The target was a VapC family toxin of a type II toxin-antitoxin system, from Vulcanisaeta; the sequence may be one domain of it.
Target sequence: MRGKYLFDASALLLLLQRGDIITRTAVIKDIYILHLTIYEIGNVLWKEAHVLKRIRDPHRTAEIVQEILKQINMLADPPLAEVLRLSLSKGLTFYDASYVYAAESMGMTLVTEDKQILKSTSSAISFKEFVDAVARDNSRH
Starting antibody Fv, VH and VL, each chain numbered sequentially: VH: QVQLVQSGAEVKKPGSSVKVSCKASGYSITYDPMHWVRQAPGQGLEWIGYIVVSQGTTEYNQKFKDKATITADESTNTAYMELSSLRSEDTAVYYCARLSNTSAYWGQGTLVTVSS VL: DIQMTQSPSTLSASVGDRVTITCSASSSVRNLHWYQQKPGKAPKLLIYTRDKRQSGVPARFSGSGSGTEFTLTISSLQPDDFATYYCHQYRNLLSTFGQGTKVEVK

Modelled complex:
Amino acid sequence: MRGKYLFDASALLLLLQRGDIITRTAVIKDIYILHLTIYEIGNVLWKEAHVLKRIRDPHRTAEIVQEILKQINMLADPPLAEVLRLSLSKGLTFYDASYVYAAESMGMTLVTEDKQILKSTSSAISFKEFVDAVARDNSRH
Amino acid sequence: QVQLVQSGAEVKKPGSSVKVSCKASGYSITYDPMHWVRQAPGQGLEWIGYIVVSQGTTEYNQKFKDKATITADESTNTAYMELSSLRSEDTAVYYCARLSNTSAYWGQGTLVTVSS
Amino acid sequence: DIQMTQSPSTLSASVGDRVTITCSASSSVRNLHWYQQKPGKAPKLLIYTRDKRQSGVPARFSGSGSGTEFTLTISSLQPDDFATYYCHQYRNLLSTFGQGTKVEVK
């Protein structure tokens, strides 16, 4: 059974480093992000370029990331009132609760490196677990 | 308080169609997917499909792909399921449901009886 | 496609009995739910995500299991508990129900 995966920014950053996965259309078509994720990635690129001075060509890097993001599915924003209720009940930030809500509502697997999110929902796995799951599905056909 | 109220029972002849409504109150149908589930007399629950109003997407169980059409009207906060080319084996109670991995809200069910 | 099989299909019990219903999945399931349904009524969510009780569900209902094997337990059956019980998986917007277990009066 092919899974549908919601990525937060932490997992998406790891995915962007995996050209062997990104080029697989059959895998990428099952990956989802929120509009929030775009802003989180943009802020990471800003920090890597301006604060940490780790990016030689920030504009070109942003163009490459944008081309990859065009291939990834976007979910509509989850409802503010329901996300706020979830955030208060689970002790999560509103941003983290947005990912948890969306995954639980859609029955998707949330891929994240955030340890608090991994503890707060059984719908979450690490990026390593995602890679292992994709490898398993590929060997099954 | 979340409620899903479905249209009333229908008696239909073979070959006709029926459209069942599911009016939501206490929340917006754009919040979560709306699912449709049927239950033939004396039988278990069988998933038909869903609509995600916020995404504009639908998907169907393969068994119902040529039988059911799921739509929604956001302005009236109402979901619909139409069944076409009705046959006697389509006689069942049809439910709408707001499902997630943490909660569920079900309509009261709509009995559709197909007989000559 | 995942297959979920409940056992037993029908179970006769008396008030006060400990009742155990199992659900076996053809592949690993993380988000397994349990529903109760009485004749003429919509299903009611009892247990979500293997072992979490929905609000208002009596403590005599508990869920357990992981992987492919799951159990719903009613510690002391009450008259209100004679019903049909379904396991349910909700994954990737797709719903799969077990075939149901009818709990009836002995």
Every structure and every binding outcome described here was computed, and nothing was measured in the laboratory.

The first variant carried two VL mutations, R30Y in CDR-L1 and Y90R in CDR-L3. Model output for the pair was strongly impaired binding to the target. In the working design, the R30 side chain hydrogen-bonded to the backbone of target S122, while Y90 hydrogen-bonded to the backbone of S105 and rested against M106 and G107. The variant had no dependable predicted placement, so its new contacts could not be read. Y90R exchanged an aromatic ring for a long charged chain, which may have suited the M106 and G107 surface poorly, but the two mutations were not separated. The working design stayed as it was.

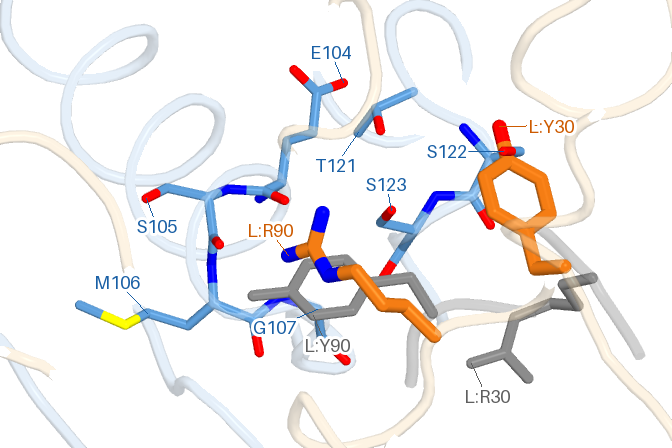
Close-up of VL R30Y and Y90R laid onto the earlier design's pose, with the old side chains in gray, the new ones in orange and target residues including S105, M106, G107 and S122 in blue. Here and below, any dashes link polar atoms that lie close in one sampled model; a bond that most other predictions lack is treated as absent in the text.

The next variant combined VL N31E in CDR-L1 with VL Y90R. Probably, this pair left the binder holding the target far less tightly. N31 had hydrogen-bonded to target S122, and Y90 had made the contacts with S105, M106 and G107 already described. Again the model settled on no reliable pose. N31E introduced a negative charge and Y90R a positive one where both side chains had been neutral, a plausible but unproven cause of the loss. The working design was retained.

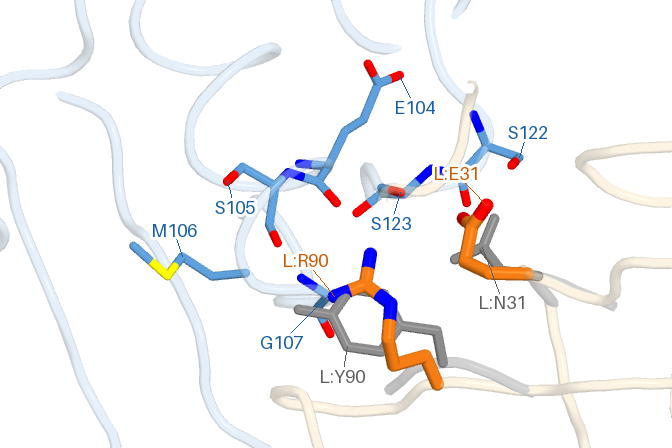
Close-up of VL Y90R and N31E laid onto the earlier design's pose, with target residues including S105, M106, G107 and S122.

Four mutations came together in the following variant: R98G and N101D in CDR-H3 of VH, and N92W and L93I in CDR-L3 of VL. With the working design as the baseline, the set was predicted to lower affinity for the target severely. VL N92 had been a busy residue: its side chain hydrogen-bonded to the backbone of target R2 and K4 and lay against G3 and K4, and its own backbone bonded to that of G107. L93 paired with M106 through backbone and also covered it. VH N101 made a backbone hydrogen bond with E104, while R98 only came near E82 and Y101. None of these contacts could be traced in the variant, whose pose was unreliable. Tryptophan lacks the amide of N92, which may have contributed, but four simultaneous mutations allow no firm assignment. The working design did not change.

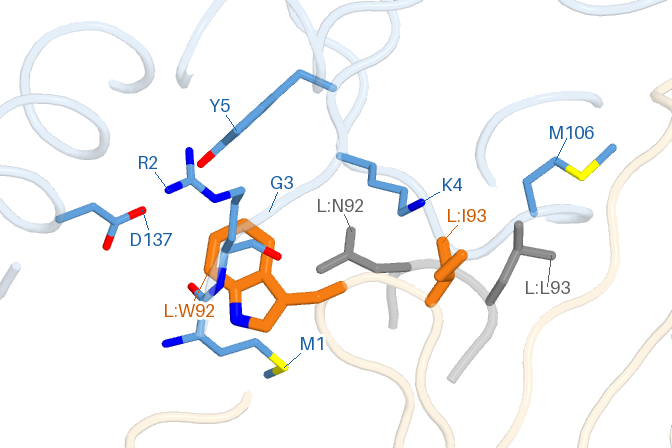
Close-up of VL N92W and L93I laid onto the earlier design's pose, with target residues including R2, G3, K4 and M106.

D32H and P33N, neighbors in CDR-H1 of VH, were tested next. In their presence, predicted binding to the target appeared greatly diminished. D32 had hydrogen-bonded to target Y101 and S105, and P33 had sat against M106. No trustworthy pose emerged for the variant. The mutations replaced an acidic side chain with an imidazole and a nonpolar one with a polar amide; the latter was probably less suited to M106, though the share of each mutation is unknown. The working design was kept.

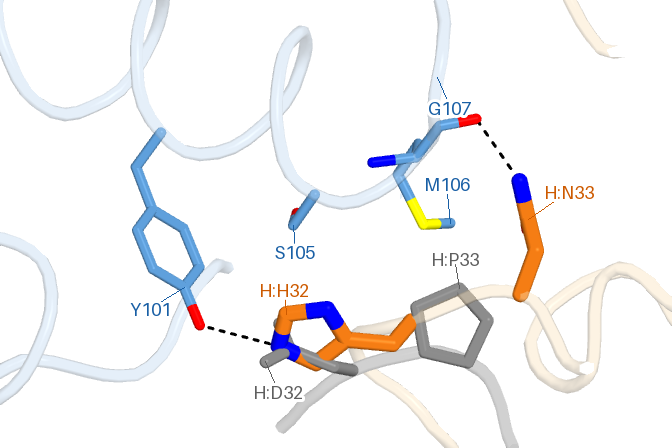
Close-up of VH D32H and P33N, with target residues Y101, S105, M106 and G107.

Another variant paired VL Y90R with its CDR-L3 neighbor R91K. It was likely a much poorer binder than the working design. Y90 had contributed its hydrogen bond to the S105 backbone and its contact with M106 and G107, whereas R91 had only approached target M1 and G107. The variant's placement was too uncertain to show what replaced them. Because R91K preserved the positive charge at a lightly engaged position, the loss of the Y90 ring is the likelier cause, though this remains an inference. The working design was unchanged.

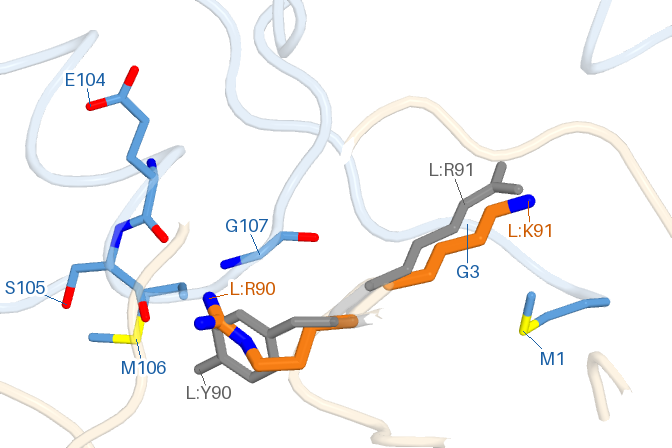
Close-up of VL Y90R and R91K laid onto the earlier design's pose, with target residues including M1, S105, M106 and G107.

The next mutations were L99P in CDR-H3 of VH and R30K in CDR-L1 of VL. Model output for this variant was impaired binding to the target, a plain loss with the pose still readable. VH position 99 stayed loosely near target S105 with either side chain. VL R30 had hydrogen-bonded to the S122 backbone; K30 merely came close to S122, A124 and I125. Elsewhere, VH Y31 gave up E82 and moved against A76, D77 and P78. Lysine keeps the charge of arginine but has fewer hydrogen-bonding groups, which may explain the lost bond, although L99P could also have contributed. The working design remained in place.

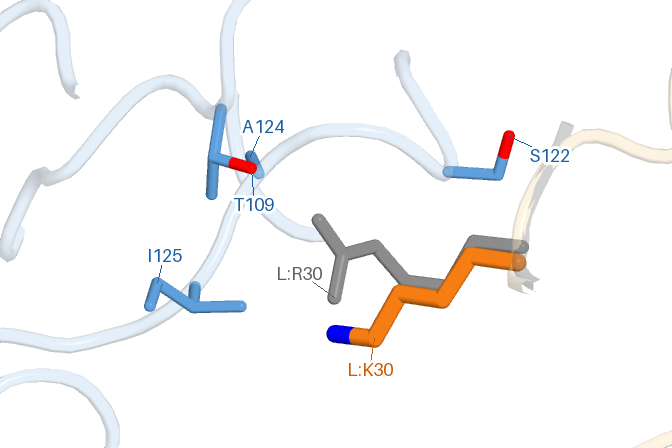
Close-up of VL R30K, with target residues T109, S122, A124 and I125.

T102S in CDR-H3 of VH was then combined with L93G in CDR-L3 of VL. Probably, this variant left the binder holding the target more tightly. T102 had rested against target E104; S102 hydrogen-bonded to it. L93 had covered M106 and shared a backbone hydrogen bond with it, and G93 gave up both, staying only near K4 and G107. In exchange, VH E59 formed a salt bridge with K4 and VL Y90 added a hydrogen bond to the M106 backbone, while VL N92 no longer lay against K4. The new polar and charged contacts may have outweighed the lost ones, but the mutations were not tested apart. This variant became the working design.

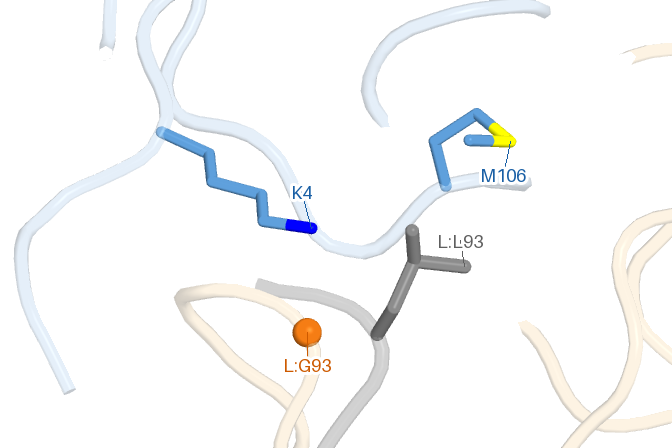
Close-up of VL L93G, with target residues K4 and M106.

The next variant joined VH S102G to VL Y90R. With the working design as the baseline, the pair was predicted to lower affinity for the target severely. S102 had hydrogen-bonded to target E104, a bond that glycine, having no side chain, could not reproduce. Y90 had hydrogen-bonded to the backbone of S105 and M106 and lain against S105, M106 and G107. The model gave no dependable pose with both residues changed, so their separate effects are unresolved. The working design was kept.

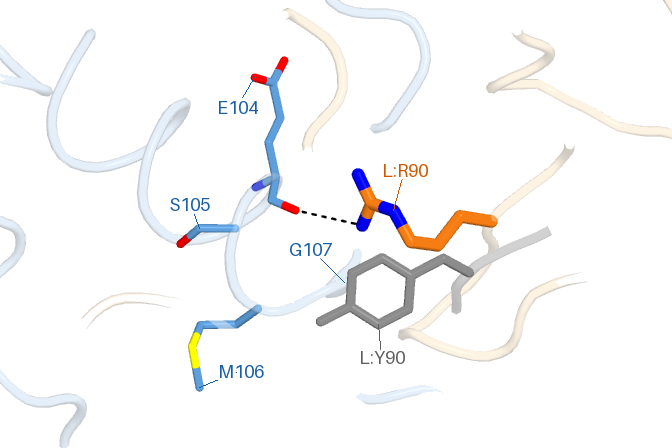
Close-up of VL Y90R, with target residues E104, S105, M106 and G107.

E59I in CDR-H2 of VH and G93N in CDR-L3 of VL followed. In the presence of both, predicted binding to the target appeared greatly diminished, although this time a pose was available. VH E59 had formed a salt bridge with target K4, and I59 made no steady contact. VL N93 stayed close to K4, M106 and G107 without a firm interaction, and VH Q55 lost its hydrogen bond to the M74 backbone. Isoleucine cannot pair with a lysine's charge, which probably mattered, but G93N may have shared in the loss. The working design stood.

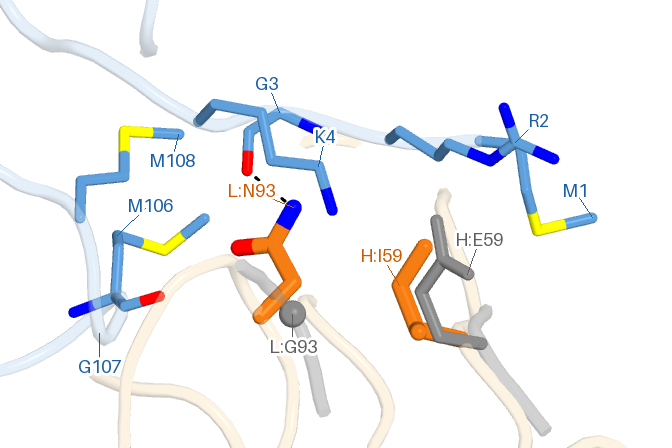
Close-up of VL G93N and VH E59I, with target residues including K4, M106 and G107.

R98G in CDR-H3 of VH was next paired with Y90D in CDR-L3 of VL. The result was likely a far poorer binder than the working design. R98 had formed a salt bridge with target E82, and Y90 had held the backbone of S105 and M106 while covering S105, M106 and G107. No reliable pose was obtained. Glycine removed a charge and aspartate removed an aromatic ring, so either change could have contributed. The working design was not replaced.

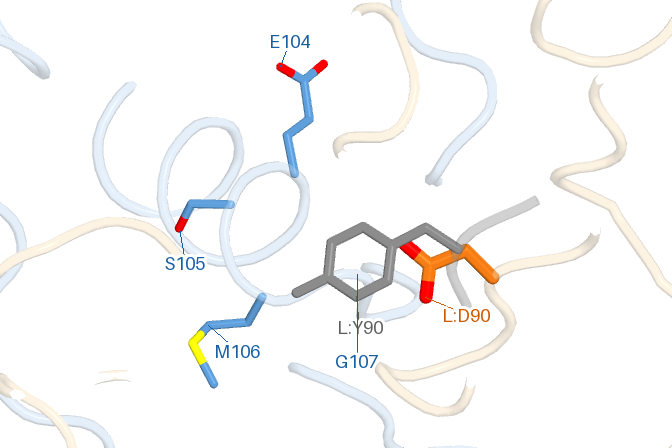
Close-up of VL Y90D, with target residues E104, S105, M106 and G107.

Q55E in CDR-H2 of VH was tested with L94F in CDR-L3 of VL. Model output for the two was essentially unaltered binding to the target. Q55 had hydrogen-bonded to the backbone of target M74 and A76 and rested against L75; E55 kept L75 and A76 but lost M74. VL L94 had only neared M1, and F94 held no steady contact. The retained interactions at position 55 may explain the small effect. With no clear gain, the working design was retained.

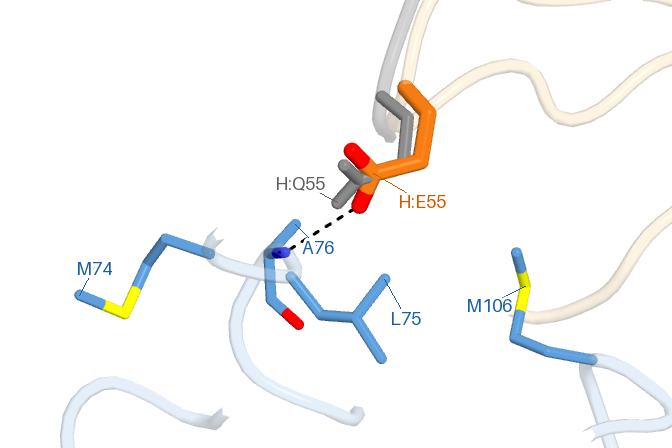
Close-up of VH Q55E, with target residues M74, L75, A76 and M106.

The following variant carried Y31W in CDR-H1 and R98K in CDR-H3, both in VH. Probably, it left the binder holding the target more tightly. Y31 had rested against target P79 and E82. W31 reached A76, D77, P78, P79, Y101, A102, S105 and M106, and hydrogen-bonded to the A76 backbone. K98 lost the salt bridge that R98 had made with E82 and only came near Y101, while D32 gained contact with Y101. The larger aromatic surface of tryptophan probably compensated for the lost charge pair, though R98K was not tested alone. This variant was adopted as the working design.

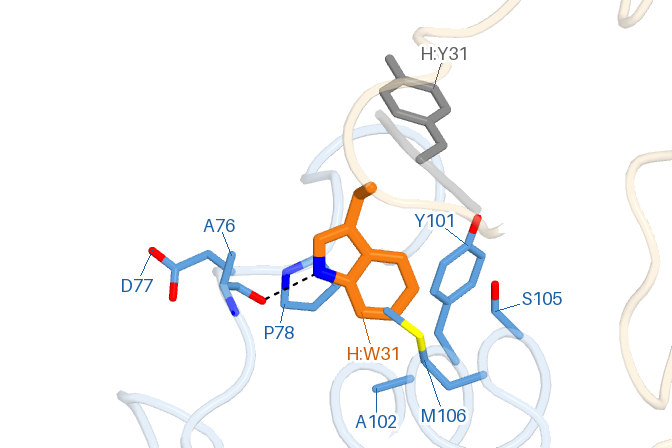
Close-up of VH Y31W, with target residues A76, D77, P78, Y101, A102, S105 and M106.

Two further VH mutations, Q55K in CDR-H2 and N101L in CDR-H3, were then combined. With the working design as the baseline, they were predicted to lower affinity for the target severely. Q55 had lain against target L75 and hydrogen-bonded to the A76 backbone; N101 had touched E104 and shared a backbone hydrogen bond with it. The variant lacked a dependable pose. Q55K added a positive charge and N101L removed a polar group, but the contacts do not show which change was harmful. The working design remained.

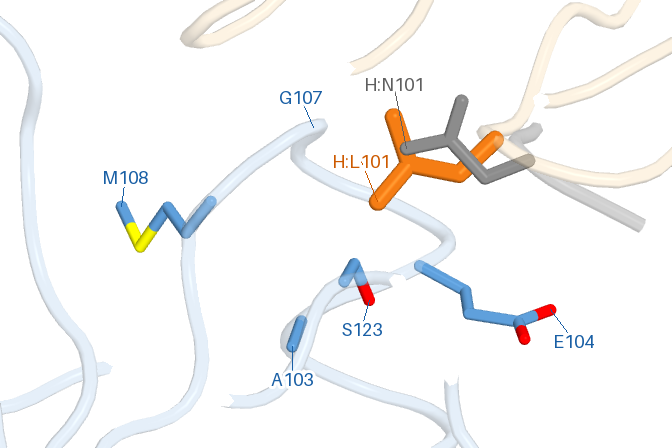
Close-up of VH N101L, with target residues including E104, G107 and S123.

L99I and N101Q, both in CDR-H3 of VH, came next. In their presence, predicted binding to the target appeared about unaffected. I99 stayed loosely near target S105, as L99 had, and Q101 kept both the backbone hydrogen bond and the contact with E104. Both replacements were chemically conservative, consistent with the result. Two hydrogen bonds were nevertheless lost, from VH Q55 to the A76 backbone and from VH S102 to E104, and the contacts do not explain why this cost so little. The working design was left unchanged.

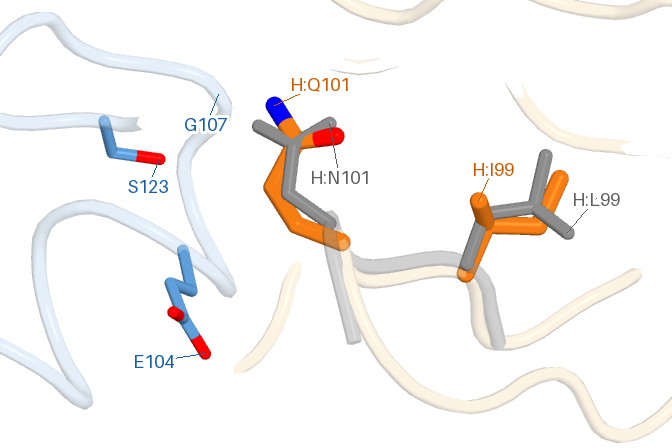
Close-up of VH N101Q and L99I, with target residues E104, G107 and S123.

The last variant carried VH L99I and N101Q together with R91Y and L94I in CDR-L3 of VL. It was likely a better binder than the working design. The VH residues kept their earlier contacts with target S105 and E104. VL R91 had only hovered near Y5, G107 and T109, whereas Y91 rested against G3; L94 had held no steady contact, whereas I94 lay against M1. VL N31 regained a hydrogen bond to S122, N92 touched K4, and G93 formed a backbone hydrogen bond with M106. Against this, VL R30 lost contact with I125 and VL R50 its hydrogen bond to S122. Since the VH pair alone had been about neutral, the gain probably depended on the added VL mutations, whose individual shares are unknown. This variant became the working design.

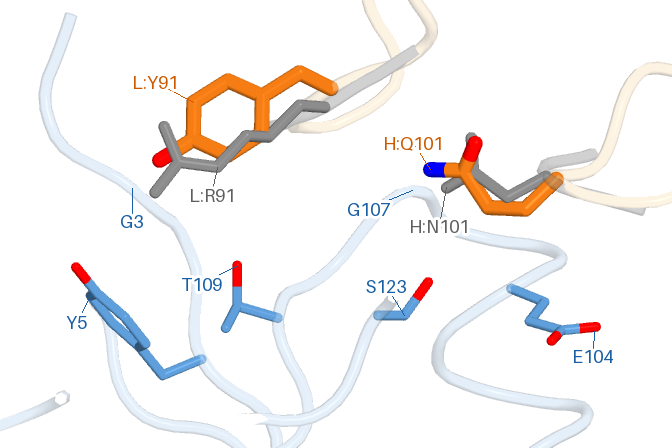
Close-up of VH N101Q and VL R91Y, with target residues including G3, E104 and G107.

That variant was the best design overall, and it was predicted to bind far better than the starting Fv.
Final antibody Fv, VH and VL: VH: QVQLVQSGAEVKKPGSSVKVSCKASGYSITWDPMHWVRQAPGQGLEWIGYIVVSQGTTEYNQKFKDKATITADESTNTAYMELSSLRSEDTAVYYCAKISQSSAYWGQGTLVTVSS VL: DIQMTQSPSTLSASVGDRVTITCSASSSVRNLHWYQQKPGKAPKLLIYTRDKRQSGVPARFSGSGSGTEFTLTISSLQPDDFATYYCHQYYNGISTFGQGTKVEVK

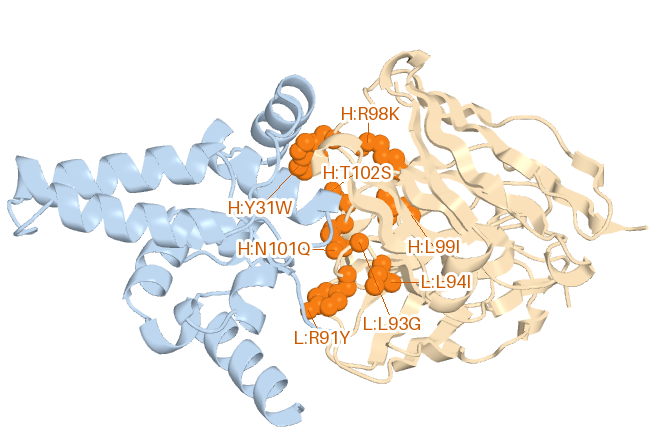
The whole final complex, with the target in pale blue, the binder in pale orange and the side chains that differ from the start shown as orange spheres.

For this target, the predictions favored a large aromatic residue at VH 31, where tryptophan covered the surface from A76 to P79 and reached Y101, A102, S105 and M106. Beside it, they favored keeping D32, which hydrogen-bonded to Y101 and S105, and P33, which sat against M106; these two were changed only together. At VH 55, glutamine and glutamate scored alike, whereas lysine appeared only in a failed pair. VH 101 tolerated asparagine or glutamine next to E104, and serine at VH 102 could hydrogen-bond to that same residue. Lysine at VH 98 was compatible with improvement, while glycine there occurred only in variants that did much worse.

In VL, the most consistent signal was to keep Y90 against S105, M106 and G107: every variant with arginine or aspartate there was predicted to be far worse, though always alongside another mutation. The predictions also favored N92 for its bonds to the backbone of R2 and K4, and R30 and N31 for their hydrogen bonds around S122. Glycine at VL 93 was part of an improvement, as were tyrosine at 91 and isoleucine at 94, which met G3 and M1. The main things to avoid were charge in place of Y90, loss of the acid at VH 32 and, more tentatively, loss of the acid at VH 59, since E59I was tested only with G93N.